Substitutions in a minibinder against a bacterial DUF695 domain-containing protein

Target sequence: MSFLSRLFDRSAPQPVQDQAVLIYLDGQGLPDEVYTDCDLMTLEEKLEYELGSGKLGVVDGNEVGPREITIFLYGADAEAMVRGIEPILREYPLCNGARVVVRRGAPGAELREFLVEA

Starting 66-residue binder: GQDIYARDDEEAREIYDALSAEFPGEIELYEEDGELYVRAFIKDSGVTLKDIMKALSDYYSIIKRV

Folding the sequences together gives this model.
């Protein structure tokens, strides 16, 4: 991308993308076949698709621990992200019992959370 | 692949050593923005999410008294 192209870009300011959705998957309470048969790459692809491949937000990454699996989403509107991914949360077996934390602002903003129910 | 977040570079190296011993050729240690990360590649080898999580559980049981 050239320096001159940036100088002539008259687009509106981009929305602040400081809101987050943190998905804490159940890392130990699901049937063993779920952890054997399901993977995070497939889940992240489904989430990215529902986020409009970047229009609503992005899947920023994941963290895997011995009993913990966390997926990080960031965007301009955390509630819109939740609404977009809700079908995946309900249908993908690895998401059963997940705790979802929604931050509707910059770090330090008020949080709300809910559990994904089967 | 799966990203395995470590608290710091020392933990990342320890996790890399533990996992790569168990899953040779399937674990990568890489640097991004000055921090070390561990990544597991599971589709080509038959290594599953269950396998990785169990190996991590074994690592923490040895290093961190439960």
């Amino acid at each position: 991308m050239s320096f001159l192209s940036r100088l002539f870009d008259r687009s509106a300011p981009q929305p602040v993308q400081d809101q987050a959705v943190l998905i804490y998957l159940d890392g130990q309470g699901l049937p063993d076949e779920v952890y054997t048969d399901c993977d995070l790459m497939t889940l992240e692809e489904k989430l990215e698709y529902e986020l409009g491949s970047g229009k609503l937000g992005v899947v920023d990454g994941n963290e895997v621990g011995p009993r913990e699996i966390t997926i990080f989403l960031y965007g301009a509107d955390a509630e819109a992200m939740v609404r977009g991914i809700e079908p995946i949360l309900r249908e993908y077996p690895l998401c059963n019992g997940a705790r979802v934390v929604v931050r509707r602002g910059a770090p330090g903003a008020e949080l709300r959370e809910f559990l994904v129910e089967a | 692949g799966q990203d395995i977040y470590a608290r710091d570079d020392e933990e990342a190296r320890e996790i890399y050593d533990a996992l790569s011993a168990e899953f040779p050729g399937e674990i990568e240690l890489y640097e991004e923005d000055g921090e070390l990360y561990v990544r597991a590649f599971i589709k080509d080898s038959g290594v599953t999410l269950k396998d990785i999580m169990k190996a991590l559980s074994d690592y923490y049981s040895i290093i961190k008294r439960v």

The site spans the target's helical residues D32, Y35, T36 and L40, its N62–V64 strand and the following loop. The binder's N-terminal loop runs along that strand, while its second helix sets L49 against target Y35, I69 and L94, with M53, L56 and Y60 around target P66. All structures and binding outcomes here are computed, not measured. Each trial modifies the best design so far, called the working design, and is compared with it.

Trial 1 makes I52L and M53V in the binder's second helix. Together they are predicted to impair binding. I52 only grazes target V64, whereas M53 reaches G27, P66, R67 and I69. A short, branched valine may not cover that span, but the variant has no reliable pose and neither substitution is tested alone.

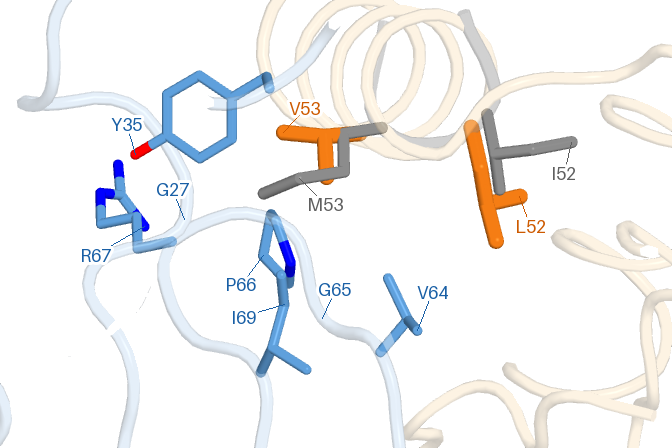
M53V and I52L near target V64, P66 and I69, with old side chains gray, new ones orange and target residues blue. Here and below, any dashes link polar atoms that lie close in one sampled model; only those that persist from model to model count as bonds in the text.

Trial 2 is L49Q, and predicted binding is weaker. The leucine nestles against target Y35, I69 and L94. The glutamine variant cannot be placed with confidence, but a polar amide seems a poor match for those greasy neighbors.

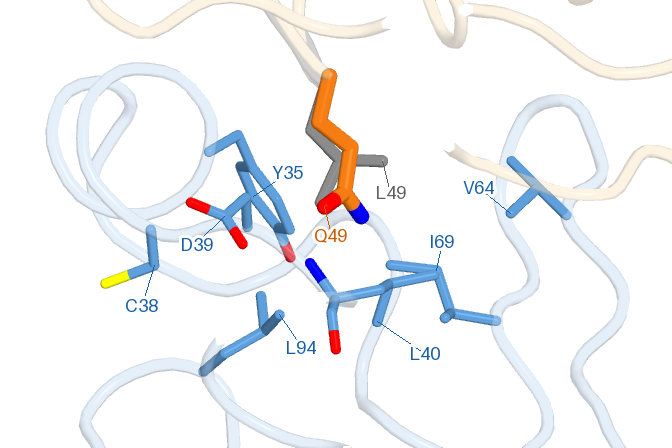
L49Q laid onto the earlier design's pose, near target Y35, I69 and L94.

In trial 3, with G1Y, predicted binding holds. The terminal glycine has no steady contact, and tyrosine hydrogen-bonds to target N62 through its backbone, which needs no particular side chain. Binder M53 also loses touch with target P66. The glycine stays.

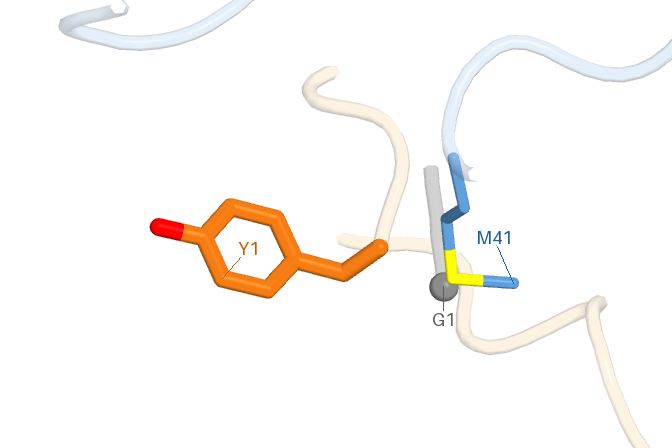
G1Y beside target M41.

Trial 4 pairs I42V with I52G, and binding is likely to be poorer. Loop residue I42 has no consistent target contact and I52 has very little, so the contacts don't explain this, and the variant's pose is uncertain. Glycine might destabilize the helix, though either substitution could be responsible.

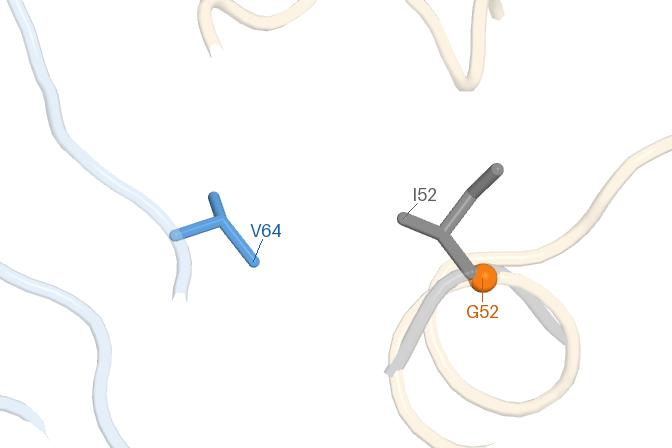
I52G beside target V64.

Trial 5 combines D3R and Y60R, which appear to impair binding in the model. D3 uses its backbone to hydrogen-bond with target N62 and V64, and Y60 rests on P66. No dependable pose emerges with the arginines. Losing an aromatic ring against proline could matter, as could the long cation beside the strand.

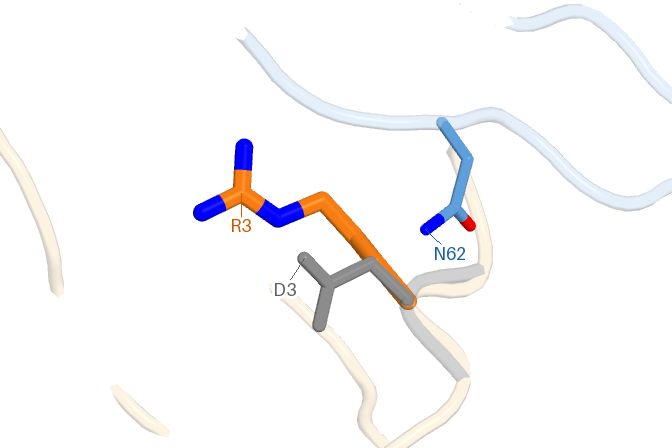
D3R laid onto the earlier design's pose, beside target N62.

Trial 6 swaps in L49W, which is predicted to weaken binding. Tryptophan is hydrophobic too, but may be too bulky for the space among target Y35, I69 and L94. There is no trustworthy pose to check that against.

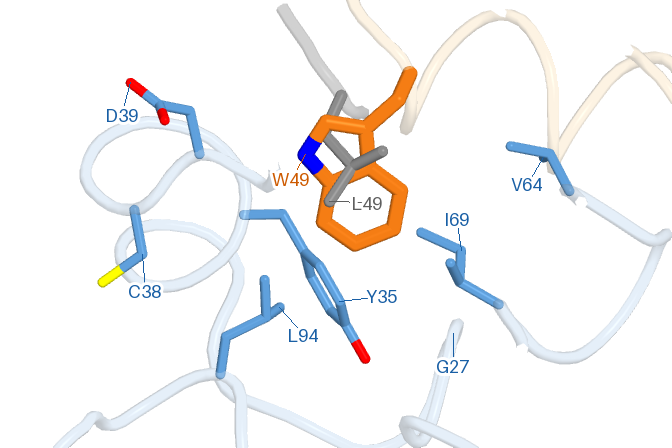
L49W among target Y35, V64, I69 and L94.

Trial 7 is Q2V, and predicted binding is far stronger. Glutamine in the N-terminal loop touches target L40, while valine touches both L40 and V64. A compact nonpolar side chain probably suits this hydrophobic pair better, and its branching favors an extended backbone. Binder K43 also gains a salt bridge to target E45. This becomes the working design.

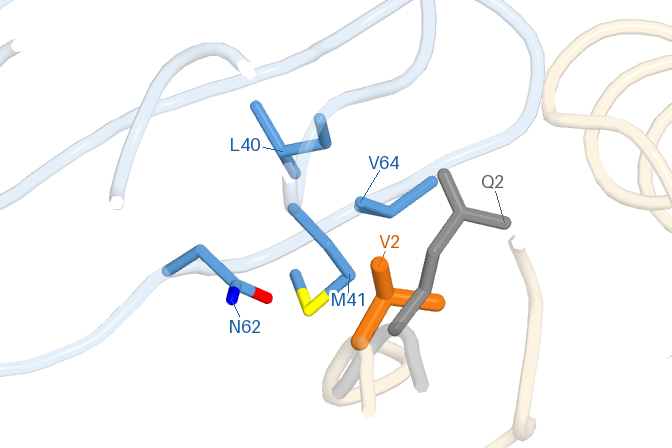
Q2V beside target L40 and V64.

Trial 8 tries L49Q on this new background, and predicted binding worsens. Glutamine hydrogen-bonds to the backbone of target C38 but gives up the packing against Y35, I69 and L94. Binder K43 and T48 lose their contacts with target D39 and T36, and K50 loses its backbone bond to Y35. The new polar bond apparently cannot pay for all that.

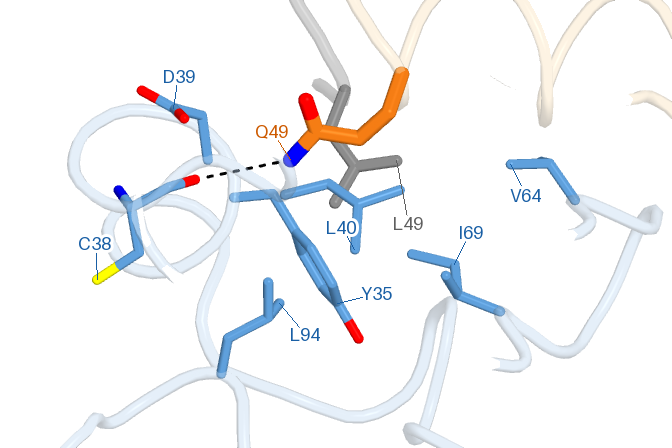
L49Q near target Y35, C38, I69 and L94.

Trial 9 makes Y5I and K43R, and binding is likely to be better. Isoleucine keeps tyrosine's backbone bond to target V64 and extends its packing from E63 to V64 and G65, as might suit a strand-favoring residue. In the loop at 43, arginine retains lysine's contact with target D39 and salt bridge to E45, while also touching M41 and hydrogen-bonding to T42. Either could account for the gain, and both are carried forward.

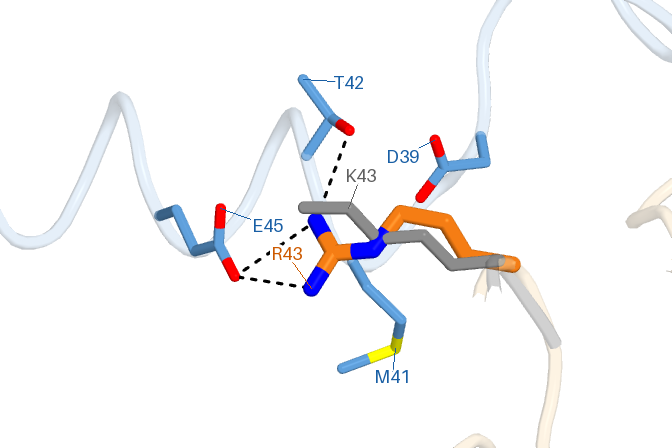
K43R near target D39, M41, T42 and E45.

Trial 10 brings D3N, D33G and R43F, which appear to improve binding in the model. Asparagine keeps the backbone bonds at position 3 and adds a side-chain bond to the backbone of target N62, plausibly because its amide can donate a hydrogen bond where aspartate cannot. Binder position 33 has no steady contact either way. Phenylalanine keeps only the D39 contact, so the salt bridge to E45 seems dispensable. Binder L49 gains a backbone bond to target Y35 and contact with V64. The credit can't be divided, and all three enter the working design.

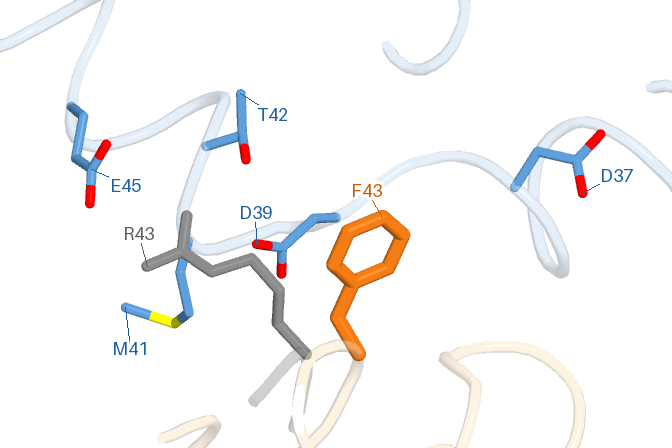
R43F near target D39, M41, T42 and E45.

Trial 11 swaps in F43Y and Y60M, which are predicted to impair binding. Tyrosine at 43 meets target D39 much as phenylalanine does, but methionine at 60 only brushes P66, and L49 loses its backbone bond to Y35. Aromatic rings stack well on proline, so I suspect Y60M, although it isn't isolated.

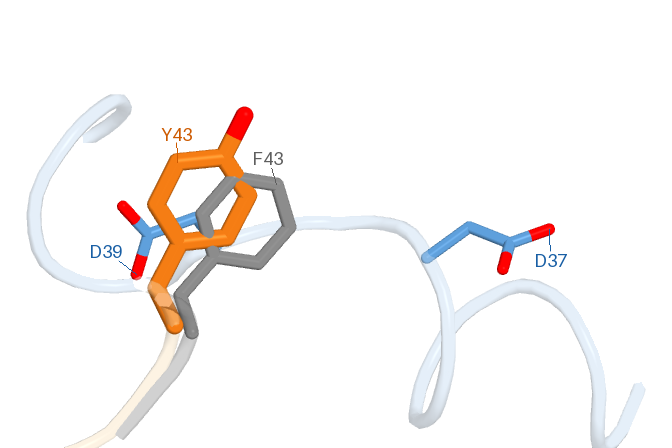
F43Y beside target D37 and D39.

Trial 12 is N3Q, and predicted binding is weaker. The binder's backbone bonds to target N62 and V64 survive, but the side-chain bond to the N62 backbone disappears, as does the L49 backbone bond to Y35. The extra methylene probably puts the amide out of position.

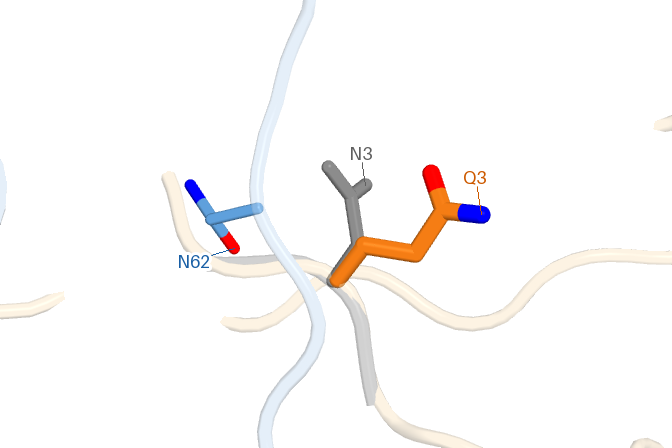
N3Q beside target N62.

In trial 13, with L49A, predicted binding worsens sharply. Alanine keeps no steady contact where leucine meets target Y35, V64, I69 and L94. Binder V2 and T48 come away from target L40 and T36, and K50 loses its backbone bond to Y35, though F43 picks up M41. This suggests that leucine seats the surrounding interface too.

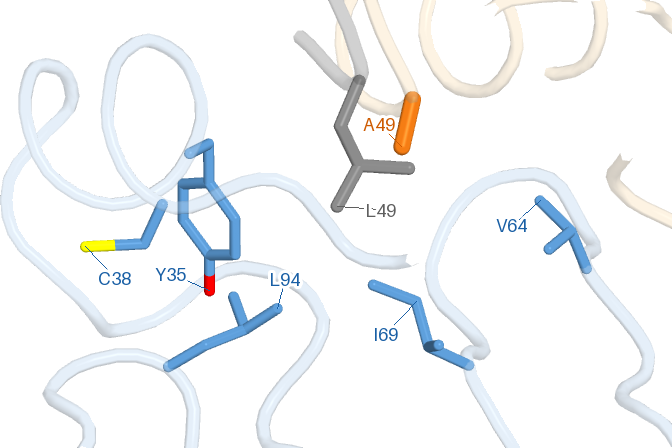
L49A among target Y35, V64, I69 and L94.

Trial 14 pairs F43K with M53Y, and binding is likely to be much poorer. Lysine loses the contact with target D39. Tyrosine hydrogen-bonds to the G27 backbone and trades R67 for Y35, while binder L49 and L56 lose target V64 and I4 gains it. The rigid ring may shift the helix. Earlier working designs carry K43, which points toward M53Y without proving it.

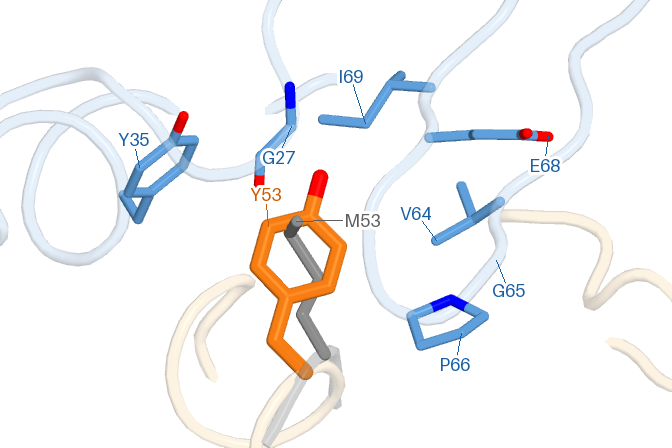
M53Y near target G27, Y35, P66 and I69.

Trial 15 combines F43A and L49V, which appear to impair binding in the model. Alanine touches target M41 instead of D39. Valine keeps V64 and I69 but loses Y35 and L94, while binder T48 leaves T36 and K50 loses its backbone bond to Y35. Valine looks too short, although F43A may contribute.

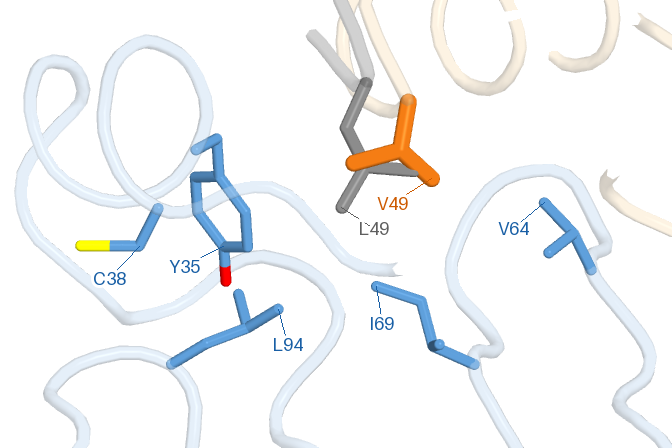
L49V among target Y35, V64, I69 and L94.

Trial 16 swaps in I4T, F43P and L49Y, which are predicted to impair binding severely. Beforehand, I4 skims target V64, F43 lies against D39 and L49 fills its hydrophobic niche. The variant yields no credible pose. An oversized tyrosine would echo L49W, but proline could also distort its loop and threonine makes position 4 more polar.

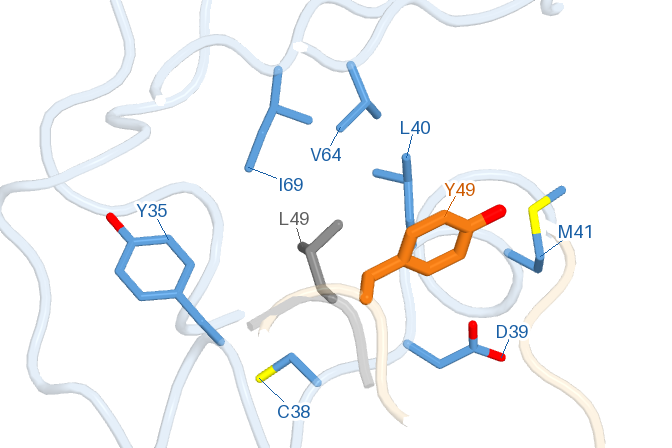
L49Y laid onto the earlier design's pose, near target Y35, V64 and I69.

The best design overall comes from trial 10 and carries Q2V, D3N, Y5I, D33G and K43F. It is predicted to bind far better than the start, with a confidently modelled interface.

Final sequence: GVNIIARDDEEAREIYDALSAEFPGEIELYEEGGELYVRAFIFDSGVTLKDIMKALSDYYSIIKRV

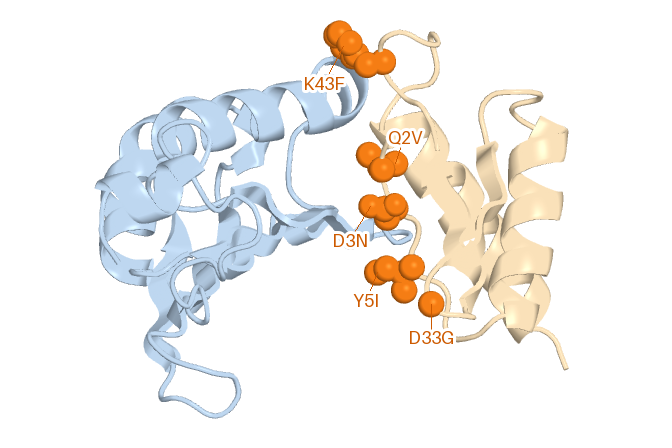
The final complex, with the target pale blue, the binder pale orange and side chains that differ from the start as orange spheres.

The predictions favor leucine at binder position 49, against target Y35, V64, I69 and L94, and disfavor smaller, aromatic or polar replacements. Beside it, T48 meets target T36, and K50 forms a salt bridge with D32. Further along the helix, they favor keeping flexible M53, nonpolar L56 and aromatic Y60 around target P66, though 53 and 60 change only alongside other positions and 56 is untested.

Along the target's N62–V64 strand, the predictions favor backbone pairing, with valine at binder position 2 against L40 and V64, asparagine rather than glutamine at 3, and probably isoleucine at 5. Position 43 is less settled, since it never changes alone. The main thing to avoid is trading away close hydrophobic packing for a new hydrogen bond.